# Antibody Fv variants against the sulfurtransferase complex subunit TusB

The starting design is an antibody Fv modelled against TusB from Gammaproteobacteria, with loops from both chains meeting the target.

Starting design: VH: QITLKESGPTLVKPTQTLTLTCTVSGFSLTDHRVHWIRQPPGKALEWLGVIYSIGFTSYNAAFMSRLTITKDNSKNQVVLTMNNMDPVDTATYYCARLNDVNPEESYWGQGTLVTVSS VL: DIQMTQSPSSLSASVGDRVTITCKASQDVRHWVAWYQQKPGKAPKLLIYDASTRKTGVPDRFSGSGYGTDFTFTISSLQPEDIATYFCQQDYDSVLTFGQGTKLEIK

Target: MTDANLYLIQASFDSTTTSLAQLNAMYAPQDSVVLMGDAVLHQHHPLCAQLDKIYVLENDAEILNGHLAKNVHPIDYAAFATLCLAHQRCISLK

Predicted complex (target, then binder):
């Protein structure tokens, strides 16, 4: 378990830019980020591109039709559970 | 106990289709993805592709025209099919369960050597 | 694809020697590099991940370092059981790529 935050970006397509701005204000280097739902369509946003790694669920990655940014990694539910258990706090940005 | 085991023919003639089965135990294919990776004798490992837990696939571009990965969740089996085999495809073939989030949770099969010759 | 270029391709050293193997990525992979040990006829075993983190149970003589494109793997005092091929792997891109390996022999 790390003393880091896990951020879940669960916003609609239209509000994801606002959620990314909130993430940028709170993000620390050891934190982890998951894009969920329609938020995955913002994978190339500059605030996403500067992160070391971004996770997406496999179901959500399907909308990207194999066009993943290099730092965007699909994870299955077992890996997502591992990620949640490895962080002290999960913060949803909707 | 988490295990993966590759099975299938050890000798294939040029132009034939290779079919290998990875039988898994100790985990569900509905929860975990499985990779196929091969290693020609004395050479580097080559990633072939992955079948995700939800069933879609991603392939190495160098192989995608002749490579298919399928699975049967109820049989705990992942199947590699590679068409038009050539002697350069001689390699040890591995299936592996790898975890992007925690690399310590990586499990490899023992591998199976497939020789392609007349 | 991100290429991982390893050097040297082979190495002979004596028991007790310090061994250094390098790996260069064709583009920035941050710290997402793993190092594996592979003995003949066996599947690879993970030794180091995230450039410098030893897997649980791996002896302290194994270490790694690096960031960006240049990575180093070190065995501080070579033991007879360390005869193997060692290789790096990048874990930054979901398309996995591996170094060509360094065959290590005891002299």
């Amino acid at each position: 378990m790390t003393d880091a935050n896990l951020y879940l970006i669960q916003a609609s397509f239209d509000s994801t830019t606002t959620s990314l701005a909130q993430l940028n204000a709170m993000y620390a280097p050891q934190d982890s980020v998951v894009l969920m739902g329609d938020a995955v369509l913002h994978q190339h946003h500059p605030l996403c591109a500067q992160l070391d790694k971004i996770y997406v669920l496999e179901n959500d990655a399907e909308i990207l039709n194999g066009h993943l940014a290099k730092n965007v990694h699909p994870i299955d539910y077992a890996a997502f559970a591992t990620l949640c258990l490895a962080h002290q706090r999960c913060i949803s940005l909707k | 106990q988490i295990t993966l085991k590759e099975s299938g023919p050890t000798l294939v003639k040029p132009t034939q289709t290779l079919t290998l089965t990875c039988t898994v135990s100790g985990f569900s294919l509905t929860d975990h993805r499985v990779h196929w990776i091969r290693q020609p004798p004395g050479k580097a490992l080559e990633w072939l592709g992955v079948i995700y837990s939800i069933g879609f696939t991603s392939y190495n571009a160098a192989f995608m025209s002749r490579l298919t990965i399928t699975k049967d969740n109820s049989k705990n089996q992942v199947v590699l099919t590679m068409n038009n085999m050539d002697p350069v495809d001689t390699a040890t073939y591995y299936c592996a369960r790898l975890n992007d989030v925690n690399p310590e949770e990586s499990y490899w099969g023992q591998g199976t050597l497939v020789t392609v010759s007349s | 694809d991100i290429q991982m270029t390893q050097s040297p391709s082979s190495l002979s050293a004596s028991v007790g020697d310090r061994v250094t193997i390098t790996c260069k990525a064709s583009q920035d992979v941050r710290h997402w590099v793993a190092w594996y040990q592979q003995k003949p006829g066996k599947a690879p075993k993970l030794l180091i991940y995230d450039a410098s983190t030893r897997k649980t149970g791996v002896p302290d003589r194994f270490s790694g370092s690096g960031y960006g494109t240049d990575f180093t793997f070190t065995i501080s005092s070579l033991q007879p059981e360390d005869i193997a091929t060692y290789f790096c792997q990048q874990d930054y891109d979901s398309v996995l790529t591996f170094g060509q390996g360094t065959k290590l022999e005891i002299k």

Numbering runs sequentially along each chain. Heavy-chain R33, Y52, S53, I54 and F56 gather around target E58. Heavy-chain D100 hydrogen-bonds to target H73, and its neighbour V101 rests against target Y55, A79, T82 and L83. Light-chain R30, D91 and D93 form salt bridges with target D52, K53 and K70, respectively.

All structures and effects on binding here are computed predictions, not measurements. Each variant is built on the template, meaning the best design so far.

1. Does heavy-chain I54D + D100Y with light-chain Y92F strengthen binding? No, predicted binding is far weaker, and the template stays. In the template, heavy-chain I54 lies against target E58 and N59, heavy-chain D100 bonds to target H73, and light-chain Y92 contacts target K70, N71 and H73. The variant cannot be placed reliably, so its contacts are unknown. Repulsion between the new aspartate and target E58 is plausible, but no single change can be blamed.

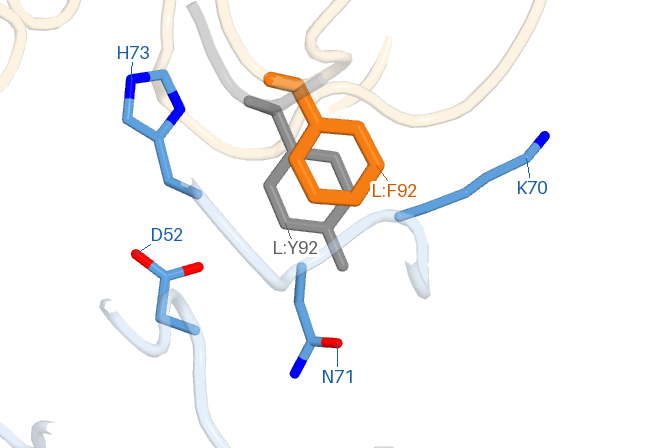
Light-chain Y92F near target D52, K70, N71 and H73, with the old side chain gray, the new one orange and target residues blue. Here and below, any dashes link polar atoms that lie close in one sampled model; the text counts only contacts that most of the models share.

2. Should light-chain W32F + D91E go into affinity maturation? Yes; the pair is predicted to boost binding and enters the template. The tryptophan lay against target K53, while the smaller phenylalanine meets both D52 and K53. The glutamate loses the aspartate's salt bridge and backbone hydrogen bond to target K53. A better-seated ring may outweigh that loss, though neither change is tested alone.

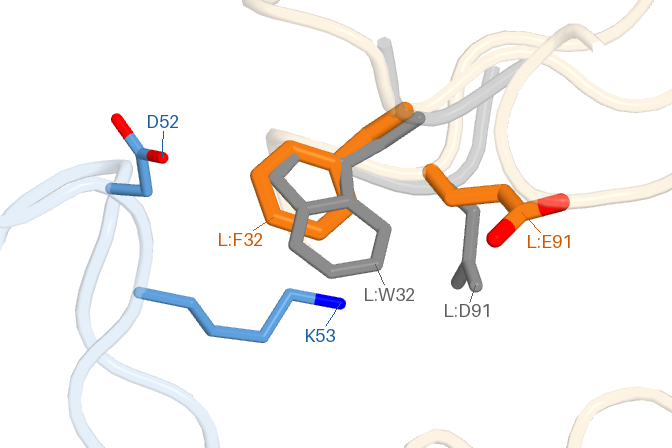
Light-chain W32F + D91E beside target D52 and K53.

3. Were the binder to carry heavy-chain D100T with light-chain R30Y, how would it fare? It is predicted to do far worse than the template, so neither is kept. The changes remove the aspartate that bonds to target H73 and the arginine that pairs with target D52. No dependable bound structure emerges, so the cost of losing those charges is only an inference.

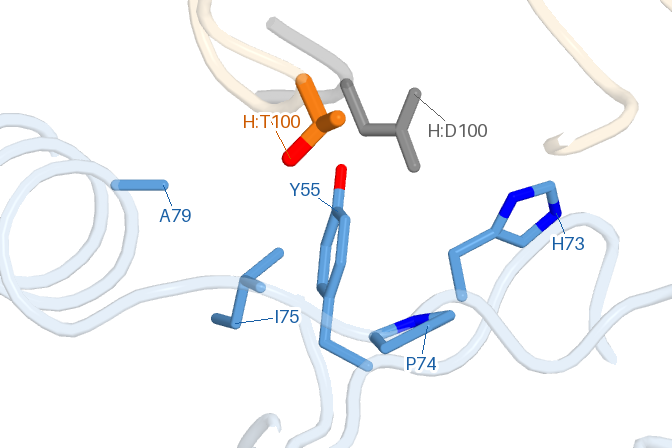
Heavy-chain D100T among target Y55, H73, P74, I75 and A79.

4. Would light-chain S94Q tighten or loosen the grip? Neither, by prediction, and serine stays. Serine only grazes the target, whereas the longer glutamine hydrogen-bonds to target H73 and lies against P74. Hydrogen bonds also appear elsewhere, while light-chain Q27 leaves target K70. The added contacts bring no evident benefit.

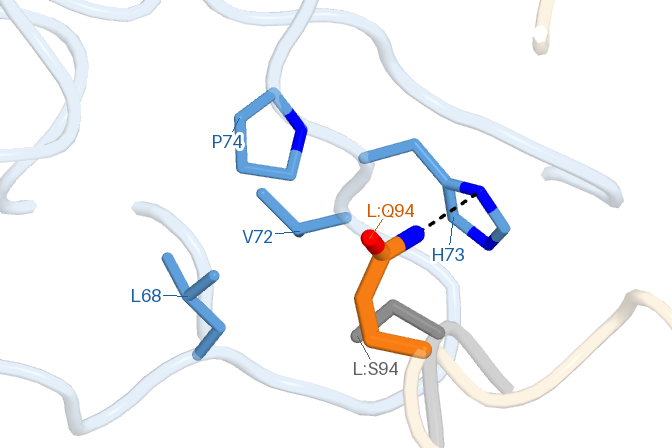
Light-chain S94Q with target L68, V72, H73 and P74.

5. Is heavy-chain N99I + N102K with light-chain F32K a gain, a loss or neutral? A large predicted loss, and it is set aside. Heavy-chain position 99 gives up its faint touch on target A79, while position 102 settles against target T82. At light-chain position 32, a ring spanning target D52 and K53 becomes a positive charge close to K53. That repulsion is a likely contributor, despite a new salt bridge from heavy-chain D100 to the same target lysine.

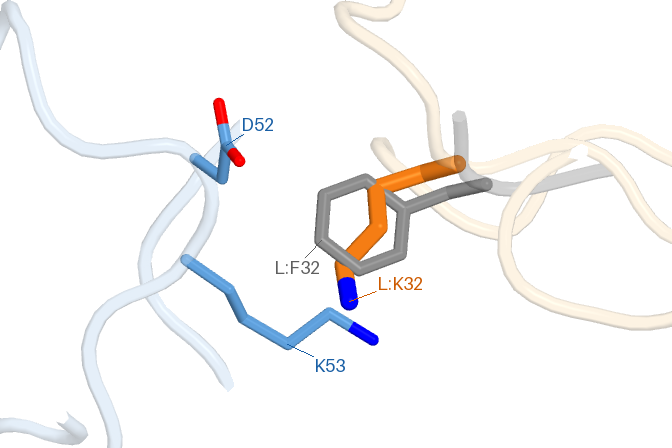
Light-chain F32K beside target D52 and K53.

6. If heavy-chain R33Y went in, would the complex be more or less stable? About equally stable in the model, so the template is unchanged. Tyrosine loses arginine's salt bridge to target E58, keeps the hydrogen bond to the backbone of target P74, and rests on neighbouring I75 and D76. The new packing may make up for the lost charge pair.

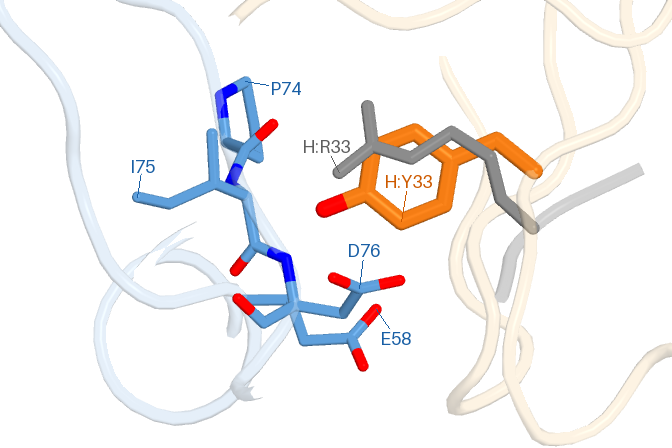
Heavy-chain R33Y with target E58, P74, I75 and D76.

7. Does heavy-chain R33Y + D100G with light-chain R30K strengthen binding? No, computed binding gets weaker, and the variant is dropped. Tyrosine again meets target I75 and D76, now without the bond to P74. Glycine has no side chain to bond with target H73, and lysine touches target D52 without arginine's salt bridge. Since R33Y alone is neutral, suspicion falls on the other two changes or on the combination.

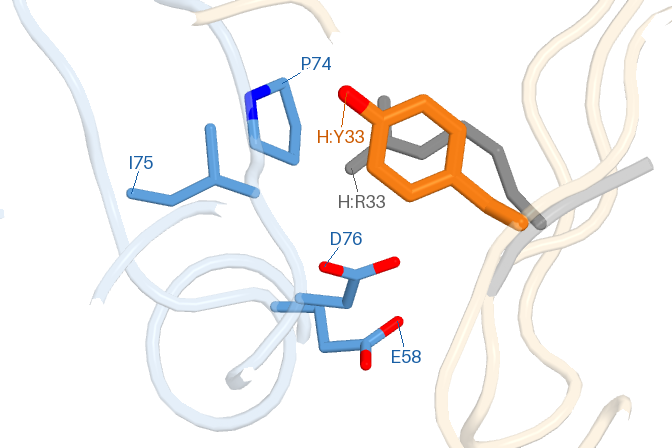
Heavy-chain R33Y near target E58, P74, I75 and D76.

8. Should heavy-chain S58Y go into affinity maturation? Yes; it improves predicted binding and joins the template. Serine makes no lasting contact, while tyrosine reaches the target loop at G66 and L68. A broad ring suits the exposed backbone of a glycine and the nonpolar side chain of a leucine, which probably explains the gain. The light chain also picks up hydrogen bonds, although its D93 loses the salt bridge to target K70.

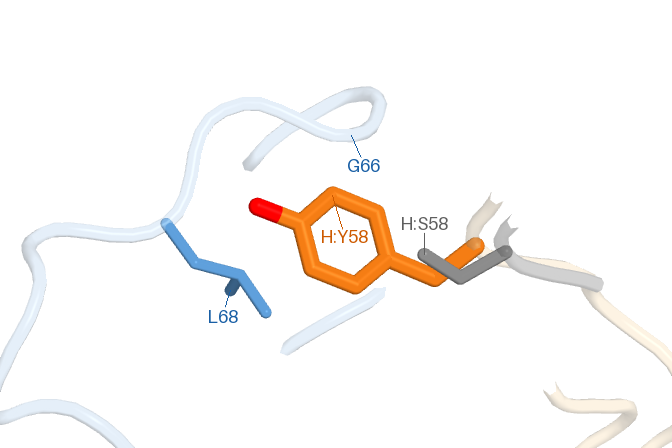
Heavy-chain S58Y beside target G66 and L68.

9. Were the binder to carry heavy-chain N99Y with light-chain F32V, how would it fare? Far worse, by prediction, and the template holds. Tyrosine sits against target A79, which asparagine only brushed. Valine keeps contact with target K53 but misses D52, and light-chain Q27 and R30 lose hydrogen bonds. The short, branched side chain may be a poor substitute for a ring, though the bulky tyrosine could also be responsible.

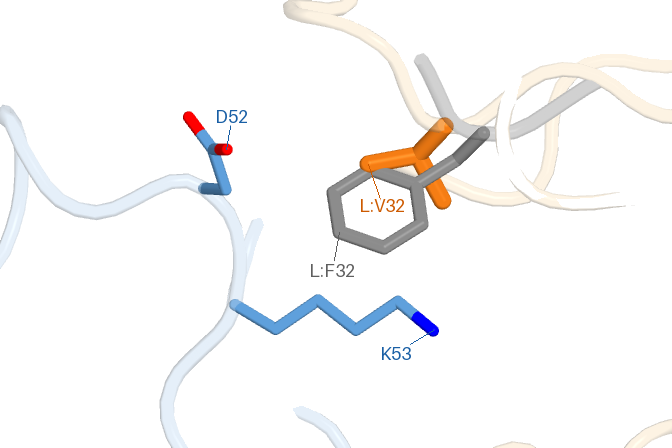
Light-chain F32V beside target D52 and K53.

10. Would heavy-chain R33H tighten or loosen the grip? It is predicted to tighten it, and is carried forward. Histidine gives up arginine's salt bridge to target E58 and its bond to the P74 backbone, making only glancing contact. Meanwhile heavy-chain F56 reaches target P74, and heavy-chain D100 and light-chain R30 gain hydrogen bonds to target K53 and Q50. Histidine's own contacts do not explain the gain; perhaps a smaller residue lets the surrounding loops settle.

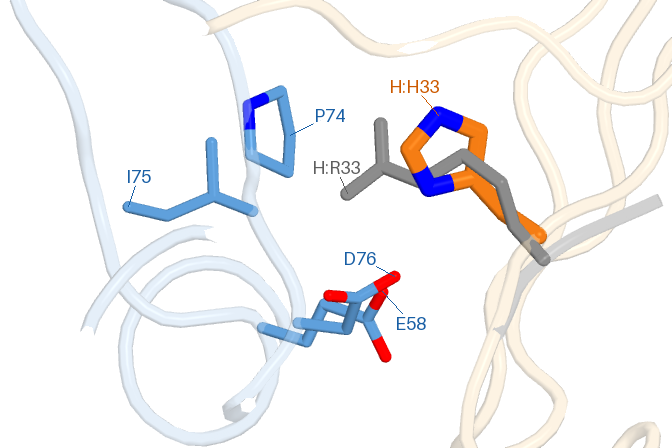
Heavy-chain R33H with target E58, P74, I75 and D76.

11. Is heavy-chain F56S + Y58S with light-chain F32Y a gain, a loss or neutral? A computed loss, so none is retained. Heavy-chain position 56 goes from covering target E58, A61, E62 and P74 to no stable contact, and position 58 largely lets go of target G66 and L68. The light-chain tyrosine keeps phenylalanine's contacts, so removing both heavy-chain rings is the likelier cause.

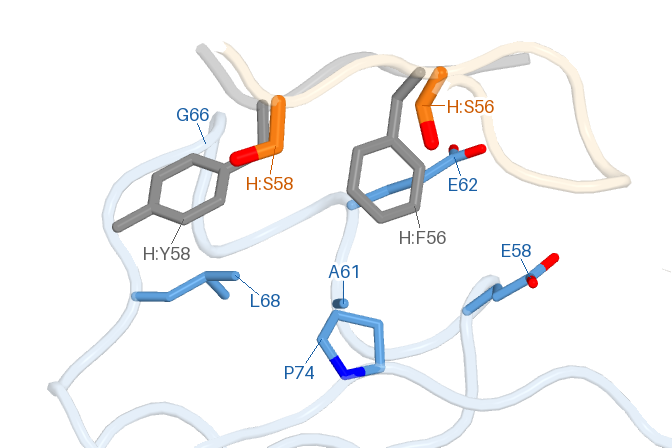
Heavy-chain F56S + Y58S with target E58, A61, E62, G66, L68 and P74.

12. If heavy-chain H33A + F56S with light-chain E91D went in, would the complex be more or less stable? More stable in the model, and this becomes the template. Where histidine scarcely touched, alanine sits against target D76 and bonds to it through its own backbone. Serine trades phenylalanine's packing for a hydrogen bond to target E62. Aspartate keeps glutamate's backbone bond to target K53, restores the salt bridge there and adds a backbone bond to target H73. Heavy-chain Y52 also gains contacts with target P74 and I75. Smaller side chains may allow a closer fit, but the credit belongs to the set.

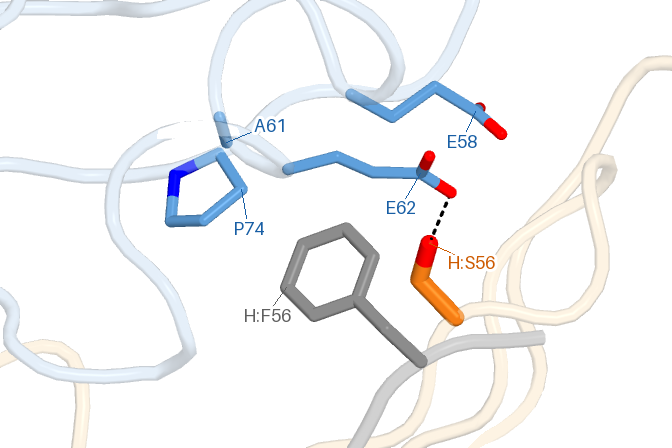
Heavy-chain F56S with target E58, A61, E62 and P74.

13. Does heavy-chain S56K + Y58L strengthen binding? No, predicted binding weakens, and the pair is left out. Lysine lies against target E62 but loses serine's hydrogen bond and forms no salt bridge, despite the opposite charges. Leucine only skims target G66 and L68, where tyrosine covered both along with P74. Heavy-chain Y52 loses its recent contacts too. The result fits a preference for a ring at heavy-chain position 58, without isolating it.

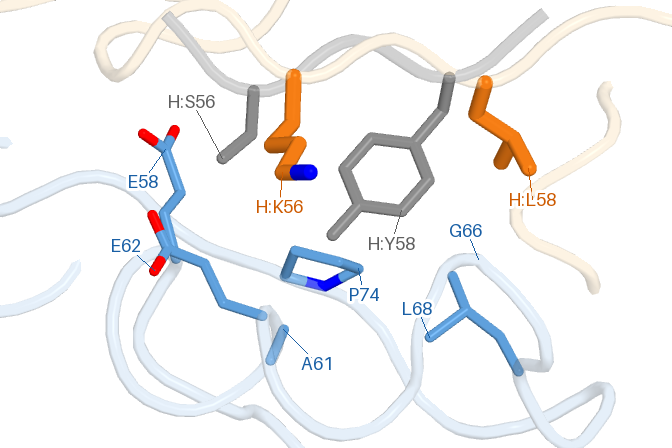
Heavy-chain S56K + Y58L with target E58, A61, E62, G66, L68 and P74.

14. Should heavy-chain I54F with light-chain D91L go into affinity maturation? No; the pair is expected to undermine binding. Phenylalanine preserves most of isoleucine's contacts but misses target E62. Leucine loses aspartate's salt bridge to target K53 and its backbone bonds to K53 and H73, and nearby light-chain contacts fall away. A nonpolar residue in this polar spot seems the greater problem, although both changes may contribute.

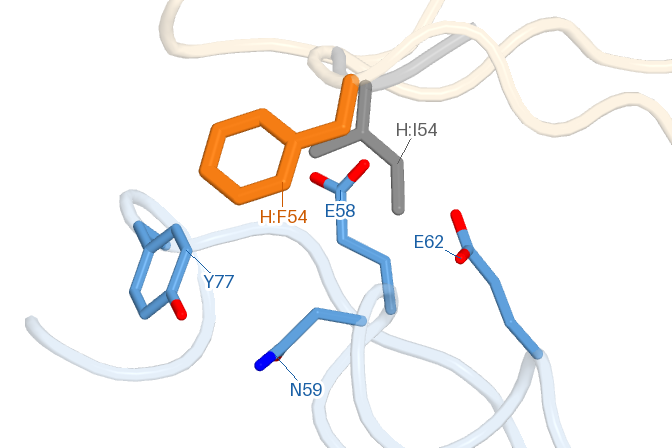
Heavy-chain I54F with target E58, N59, E62 and Y77.

15. Were the binder to carry light-chain Q27W, how would it fare? It is predicted to be on par with the template, which keeps glutamine. Both side chains lie against target K70, and the larger ring finds no further partner.

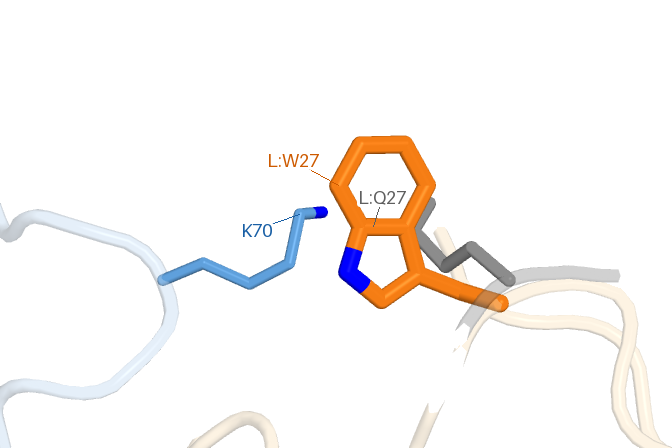
Light-chain Q27W beside target K70.

The best design overall is variant 12, predicted to bind far better than the start and modelled with a confident interface. It carries heavy-chain R33A + F56S + S58Y and light-chain W32F, with light-chain position 91 back at aspartate.

Final design: VH: QITLKESGPTLVKPTQTLTLTCTVSGFSLTDHAVHWIRQPPGKALEWLGVIYSIGSTYYNAAFMSRLTITKDNSKNQVVLTMNNMDPVDTATYYCARLNDVNPEESYWGQGTLVTVSS VL: DIQMTQSPSSLSASVGDRVTITCKASQDVRHFVAWYQQKPGKAPKLLIYDASTRKTGVPDRFSGSGYGTDFTFTISSLQPEDIATYFCQQDYDSVLTFGQGTKLEIK

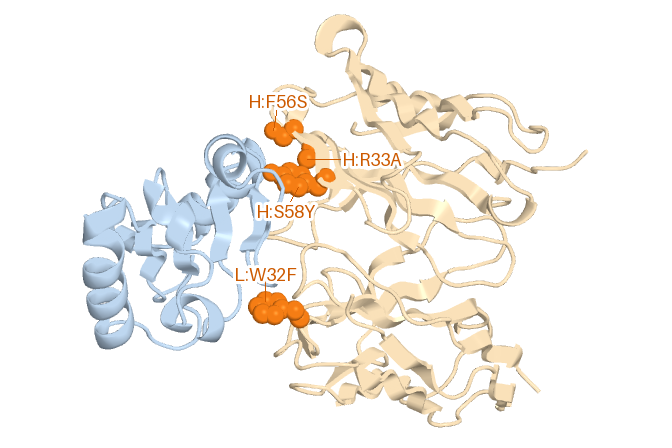
The whole final complex, with the target pale blue, the binder pale orange and side chains that differ from the start as orange spheres.

In the heavy chain, the predictions favor tyrosine at position 58 against target G66 and L68, a benefit seen on its own. Position 33 needs no salt bridge: histidine outperforms arginine, and alanine suits the best design. Serine at 56 can bond to target E62 in that same setting. Heavy-chain Y52, S53 and I54 hold the region around target E58, D100 engages target K53 and H73, and V101, never varied, covers the patch around target Y55 and L83.

In the light chain, the predictions favor arginine at 30, phenylalanine at 32 and an acidic residue at 91 around target D52 and K53, with light-chain Y92 along target K70 and N71. Extra bulk at light-chain 27 or 94 brings no predicted gain. The changes to avoid, judged only from combinations, are replacing heavy-chain I54, N99 or D100, replacing light-chain R30, removing the ring at light-chain 32, and making light-chain 91 nonpolar.